The target is a DUF433 domain-containing protein from Halobacteria. The site is a mostly helical surface where nonpolar and aromatic side chains lie among several acidic ones.

Target sequence: MATQQYRIVSAEDSDIHEEPHIEGSRVTVRDVHGRVEQRGLAPERVAERYNLDIANVYEALAYYHNNPEEMRRVEKRHDRAAAEARERSSLTPPES

The binder is a 64-residue minibinder that meets this surface with two helices.

Starting binder sequence: MTLAEPEREHRRLMRDYTEDLQRALRRAGGRPARRLVRAFLEVAGAMNRSLARHRREAARAAAQ

Computed backbone of the complex, before any changes:
């Protein structure tokens, strides 16, 4: 319980993203994890890219690994949103 | 128990994070350095717990 003040705002506490994010930023835990662990960018490089304290990057990574159920819900929400966008695009094609 | 891929990825990430931490600490001092080390230890702990969970799940599946 003592470490939840690592400047990560949970999905419940935020109306901005409906998912965990860095306090005072639009950068989400999912954004950070994807850049570091899926894309292989160093945490220092991610911090520079997003203009963050490198500690915030590590805090987001820790949040990801400490909250697997919440992060799974986040991924499902993104999957649903992507599927809905694809359906919307097929029903109302973009104009040229 | 054949957890070679998750264990290799865990070892790789921990090595990468440790090297990145050392580089960042050369540039930080005082409170920023302490906060950075604490955050790194939280990541390391979380990743160790995640690997332990995978090991338990794999062992359970193998027993079925």
């Amino acid at each position: 319980m003592a470490t939840q003040q690592y400047r990560i705002v949970s999905a419940e506490d935020s109306d901005i993203h409906e998912e965990p994010h860095i306090e005072g930023s639009r950068v989400t835990v999912r954004d950070v994890h994807g850049r570091v662990e899926q894309r292989g960018l160093a945490p220092e490089r991610v911090a520079e890219r997003y203009n963050l304290d490198i500690a915030n990057v590590y805090e987001a990574l820790a949040y990801y690994h400490n909250n697997p159920e919440e992060m799974r819900r986040v991924e499902k929400r993104h999957d649903r949103a992507a599927a809905e966008a694809r359906e919307r695009s097929s029903l109302t094609p973009p104009e040229s | 128990m054949t957890l070679a891929e998750p264990e290799r990825e865990h070892r790789r990430l921990m090595r990468d994070y440790t090297e990145d931490l050392q580089r960042a600490l050369r540039r930080a001092g005082g409170r920023p350095a302490r906060r950075l080390v604490r955050a790194f230890l939280e990541v390391a702990g979380a990743m160790n717990r995640s690997l332990a969970r995978h090991r338990r799940e794999a062992a359970r599946a193998a027993a079925q």

All structures and binding effects described here come from computation rather than measurement. Each step alters the binder and is compared with the baseline, the best design up to that point.

## Step 1: E42Y

E42Y, in the binder's second helix, leaves predicted affinity about the same. Glu42 only grazes the target's Ala62 and Asn66, whereas tyrosine rests against target Glu59 and Ala62. Losses elsewhere, including contacts with target Tyr58, may cancel that gain. Glu42 stays.

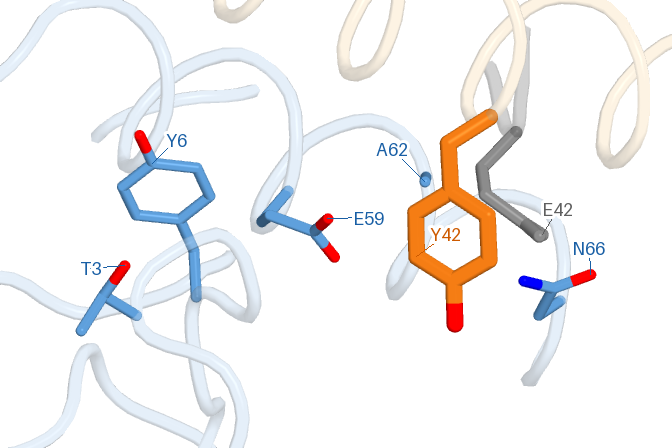
E42Y near target Glu59, Ala62 and Asn66, with the old side chain gray, the new one orange and target residues blue. Only one of the repeated predictions is pictured each time, with dashes for its possible hydrogen bonds; the text follows the consensus of the predictions, so the two can differ.

## Step 2: E42Q

The substitution E42Q is computed to be neutral and is not kept. Glutamine, similar in shape but uncharged, still just brushes target Ala62, suggesting that the negative charge here matters little.

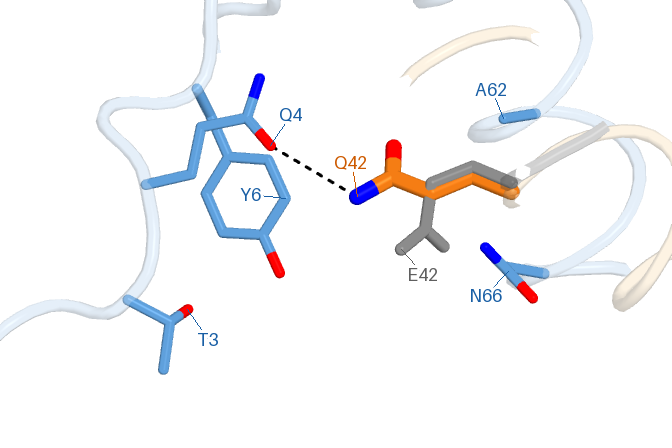
E42Q beside the target's Tyr6, Ala62 and Asn66.

## Step 3: A46N

With A46N, the design is predicted to bind more weakly. Ala46, in the second helix, sits against target His65, and the variant cannot be placed reliably on the target. A larger, polar side chain may fit poorly in this close approach, so alanine remains.

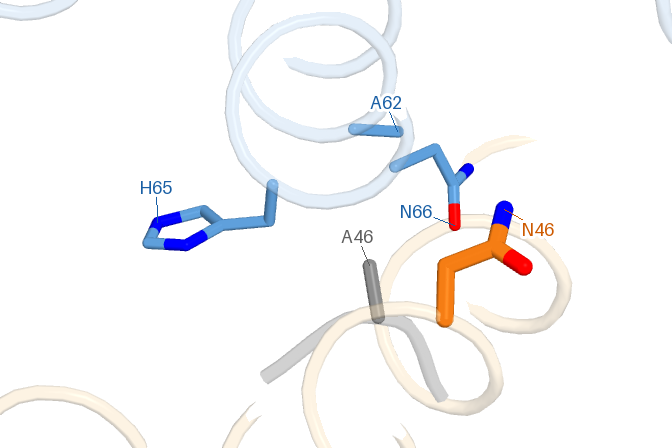
A46N laid onto the earlier design's pose, near target Ala62, His65 and Asn66.

## Step 4: L21F

Predicted affinity is higher with L21F, in the first helix, and this becomes the baseline. Both residues hydrogen-bond to target Tyr58 through their backbone. Around them, binder Asp20 gains a hydrogen bond to Tyr58 while binder Tyr17 stops leaning on it, so phenylalanine may help indirectly, by changing how the helix sits.

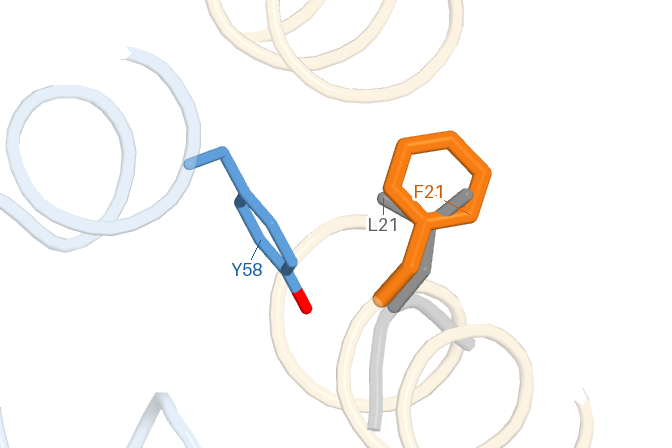
L21F next to target Tyr58.

## Step 5: E42V

The E42V variant is expected to be a weaker binder and is dropped. In this baseline Glu42 touches target Tyr6; with valine, no dependable binding arrangement emerges. Since tyrosine and glutamine are tolerated in earlier steps, lost charge is a less likely cause than valine's branching next to the backbone, which suits helices poorly.

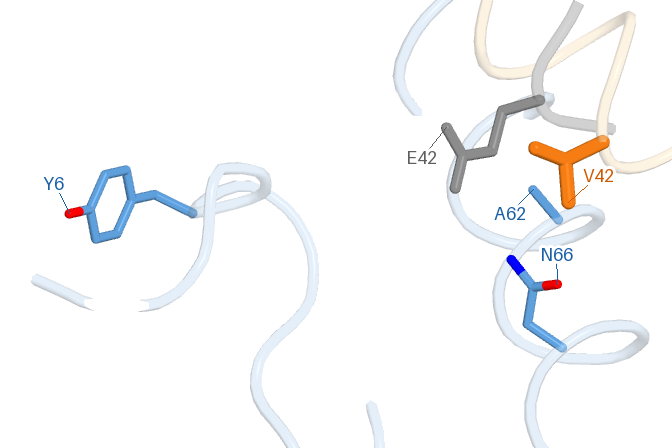
E42V with target Tyr6, Ala62 and Asn66.

## Step 6: D20Q and R27G

Together, D20Q and R27G make little difference to predicted affinity. Gln20 keeps aspartate's contact with target Pro43 but loses its hydrogen bonds to target Tyr58 and the Glu44 backbone, while Gly27 gives up a salt bridge to Glu44. In return, a negative charge near Glu44 disappears, and binder Tyr17 and Phe21 settle against Tyr58. These effects may balance, and the baseline stands.

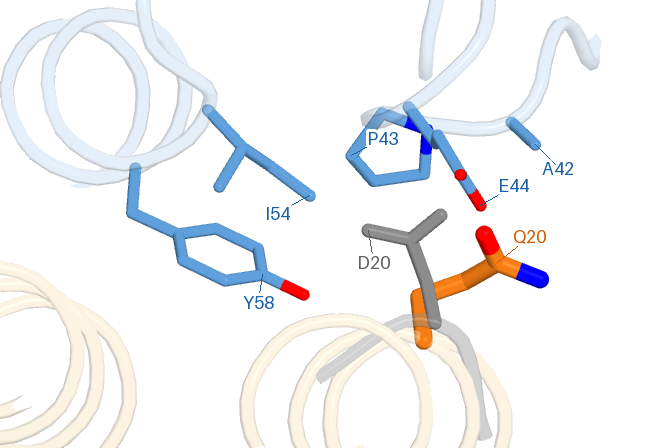
D20Q near target Pro43, Glu44 and Tyr58.

## Step 7: D20F and M47S

Combining D20F with M47S is computed to be strongly unfavorable, and neither is kept. The variant has no trustworthy placement on the target. Phenylalanine cannot make Asp20's side-chain hydrogen bonds, and serine may be too short to replace Met47 against target His65, but either substitution or both could be responsible.

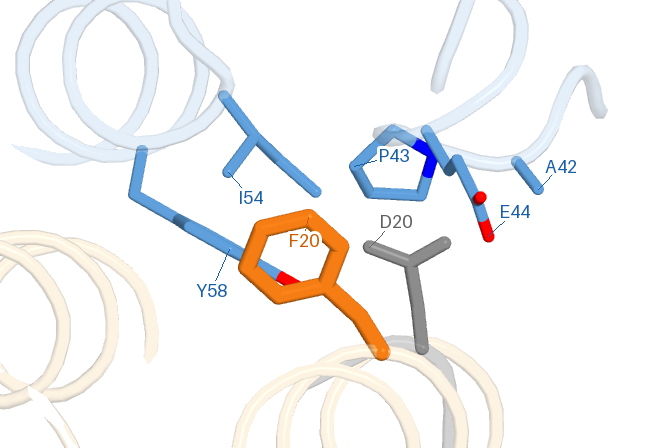
D20F laid onto the earlier design's pose, among target Pro43, Glu44, Ile54 and Tyr58.

## Step 8: M47L

The design carrying M47L is predicted to bind more tightly and becomes the baseline. Leucine, like methionine, lies against target His65 from the second helix. Elsewhere, binder Asp20 loses both its close approach to the like-charged target Glu44 and its hydrogen bond to target Tyr58. These contacts do not clearly explain the gain, though leucine's lower flexibility may help.

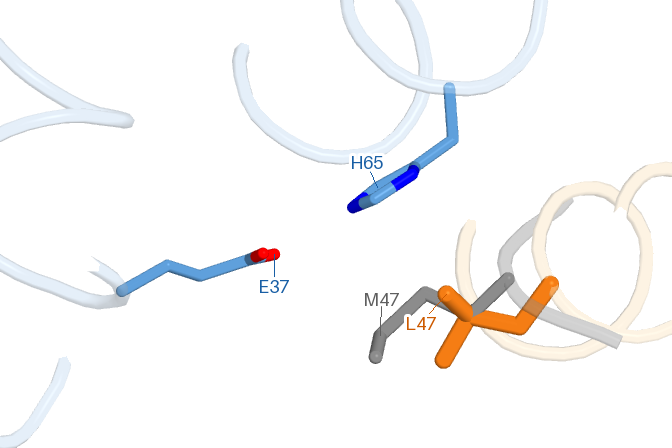
M47L with the target's Glu37 and His65.

## Step 9: R23E and A39M

Predicted affinity is far lower with R23E and A39M, so both are discarded. How this variant would sit on the target is uncertain. Arg23 forms a salt bridge with target Glu44, which a glutamate would tend to repel. Ala39 lightly touches target Ala55, Tyr58 and Glu59, where methionine may lack room. The two effects cannot be separated.

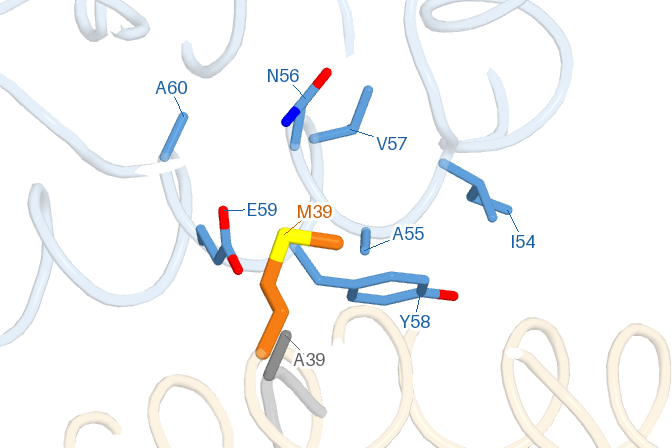
A39M laid onto the earlier design's pose, facing target Ala55, Tyr58 and Glu59.

## Step 10: D20S

D20S is expected to make a much stronger binder and is carried forward. In the baseline, Asp20 rests against target Ala42 and Pro43. Serine keeps the Pro43 contact and hydrogen-bonds to target Glu44 and Tyr58, and its small, neutral hydroxyl probably suits this acidic neighborhood better than a carboxylate.

Binder Phe21 and Phe40 also come into contact with Tyr58, and binder Ala24 replaces Leu36 against target Ile54. The salt bridge from binder Arg27 is lost, so it appears dispensable.

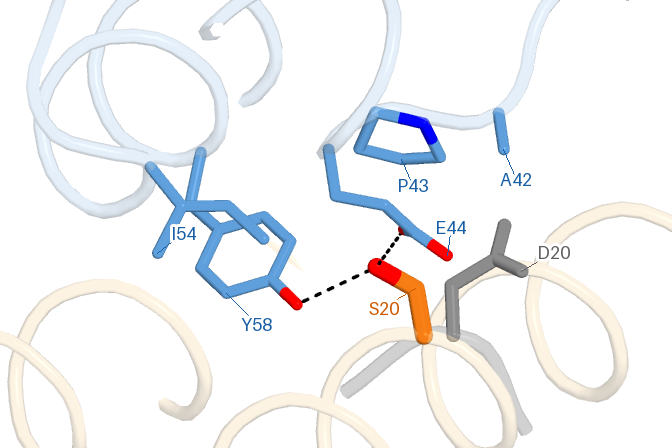
D20S among target Ala42, Pro43, Glu44 and Tyr58.

## Step 11: A46Y

With A46Y, the design is predicted to bind far more weakly. Alanine touches target Ala62 and His65, whereas tyrosine keeps only His65, and binder Ser20 loses its hydrogen bonds on the other helix. The bulky ring may shift the whole binder. Together with A46N, this suggests that space is limited, and Ala46 stays.

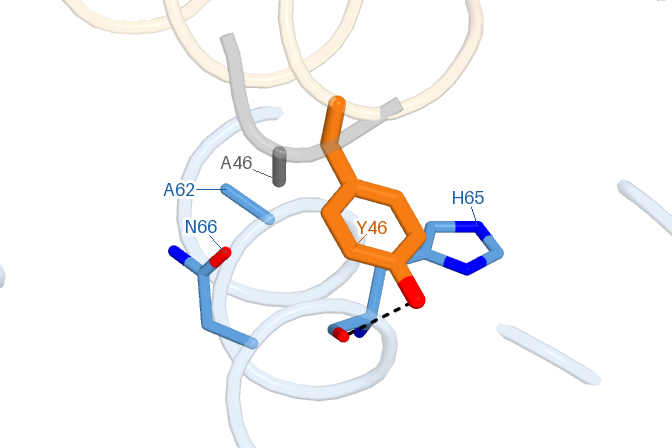
A46Y beside target Ala62, His65 and Asn66.

## Step 12: S20Q

S20Q is computed to be highly unfavorable, so serine is retained. Glutamine still meets target Pro43 but makes neither of serine's hydrogen bonds. Binder Arg27 takes over the salt bridge to target Glu44 from Arg23, while binder Phe21 and Ala24 lose their packing. Polarity alone seems insufficient when the side chain is this long.

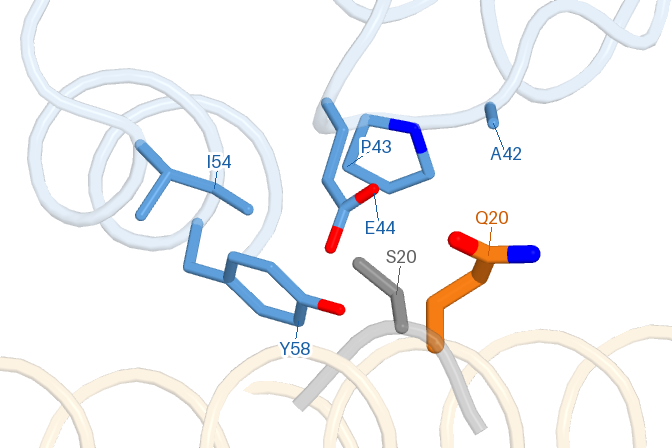
S20Q with target Pro43, Glu44, Ile54 and Tyr58.

## Step 13: A24V

Predicted affinity holds roughly level with A24V, in the first helix. Valine touches target Ile54 as alanine does, and binder Leu36 regains contact with that residue. There appears to be room for the extra bulk but little benefit, and the baseline keeps alanine.

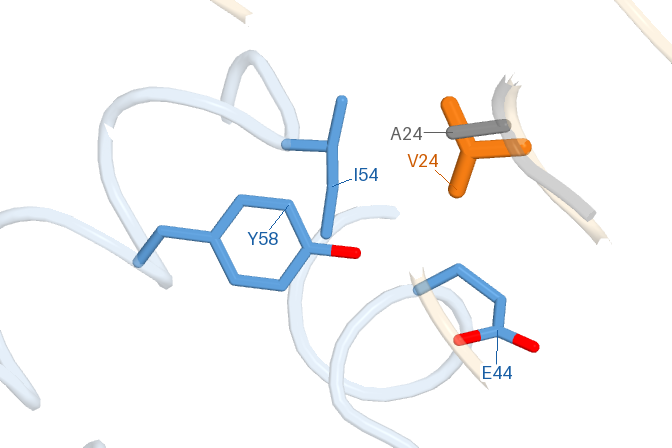
A24V near target Glu44, Ile54 and Tyr58.

## Step 14: S20K and R27V

Pairing S20K with R27V is expected to give a much weaker binder, and neither is adopted. Lysine keeps the contact with target Pro43 but loses serine's hydrogen bonds, and it forms no salt bridge with target Glu44 despite its positive charge. Val27 gives up only a glancing contact with Glu44. That points toward position 20 as the cause, although it is not isolated here.

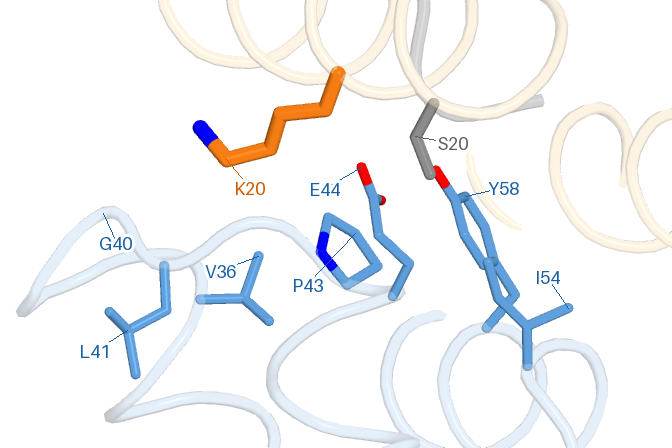
S20K among target Pro43, Glu44, Ile54 and Tyr58.

## Step 15: L36V

The L36V variant is predicted to bind about as tightly as the baseline, which stays unchanged. This second-helix side chain trades contact with target Tyr58 for target Ile54, while binder Phe21 and Ala24 lose their packing against those same residues. Either nonpolar side chain seems adequate.

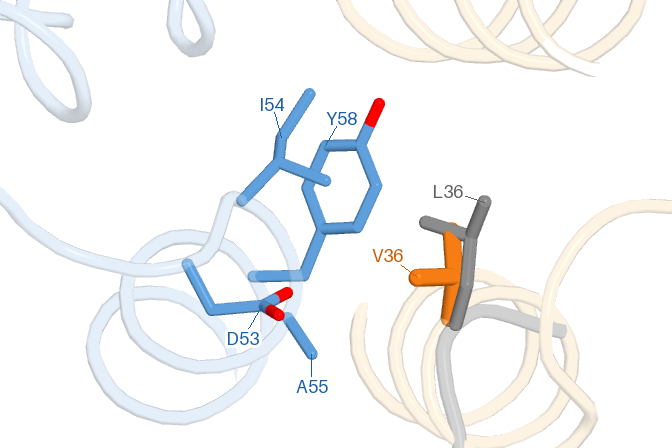
L36V facing target Ile54, Ala55 and Tyr58.

## Step 16: F21E

F21E lowers predicted affinity and is set aside. The backbone hydrogen bond to target Tyr58 survives, but the ring's packing against it is gone. A new hydrogen bond from binder Arg53 to the backbone of target His65 apparently does not compensate. With leucine also ranking below phenylalanine, an aromatic ring seems to suit this position.

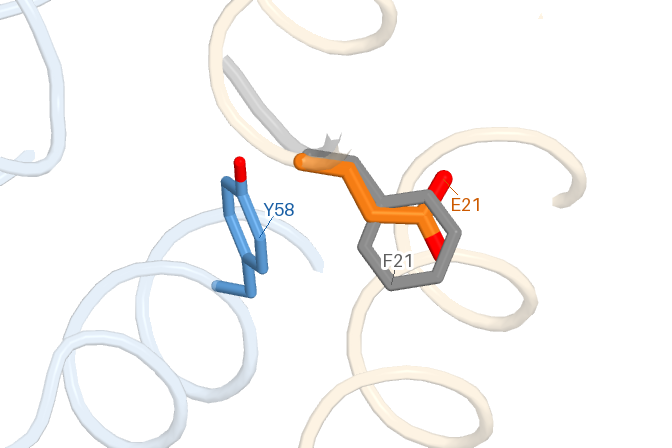
F21E next to target Tyr58.

## Step 17: L25V and V43L

The combination of L25V and V43L is computed to be favorable, and both are kept. Position 25 makes no lasting target contact with either residue. Leu43 meets target Tyr58, Leu61 and Ala62, just as valine does. Binder Ser20 adds a backbone hydrogen bond to Tyr58, and binder Leu36 and Glu42 reach target Ala55 and Ala62, respectively. Leucine may fill the nonpolar patch better and favors a helix, but the credit belongs to the pair.

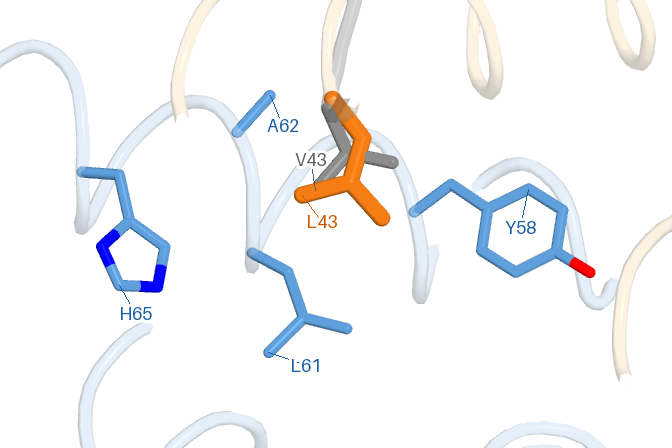
V43L against target Tyr58, Leu61, Ala62 and His65.

## What this target wants from a binder

The best design carries D20S, L21F, L25V, V43L and M47L. Its predicted affinity is far higher than that of the start, and its interface is modelled with confidence.

Final binder sequence: MTLAEPEREHRRLMRDYTESFQRAVRRAGGRPARRLVRAFLELAGALNRSLARHRREAARAAAQ

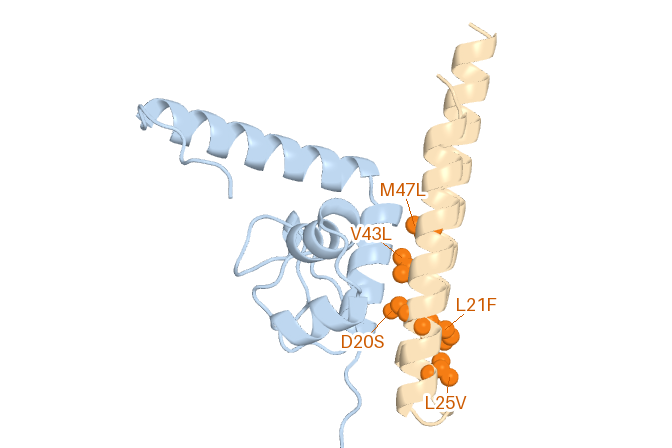
The final complex, with the target pale blue, the binder pale orange and side chains that differ from the start as orange spheres.

The predictions favor surrounding target Tyr58 with nonpolar side chains from both binder helices: an aromatic Phe21, along with Leu36, Ala39, Phe40 and Leu43. Beside them, binder position 20 does best with a small, neutral serine that hydrogen-bonds to target Glu44 and Tyr58. Near target His65, the preference is for alanine at binder position 46 and leucine at 47.

Binder Tyr17, never varied, contacts target Val36, Glu37, Pro43 and Leu61. Binder Arg23 and Arg35 supply positive partners for target Glu44 and Glu59, while binder positions 24, 36 and 42 allow some variation.

The predictions argue against long side chains at binder position 20, larger residues at 46, glutamate at 21 and valine at 42. Reversing the charge at 23 while enlarging 39 is also strongly disfavored, though only as a pair.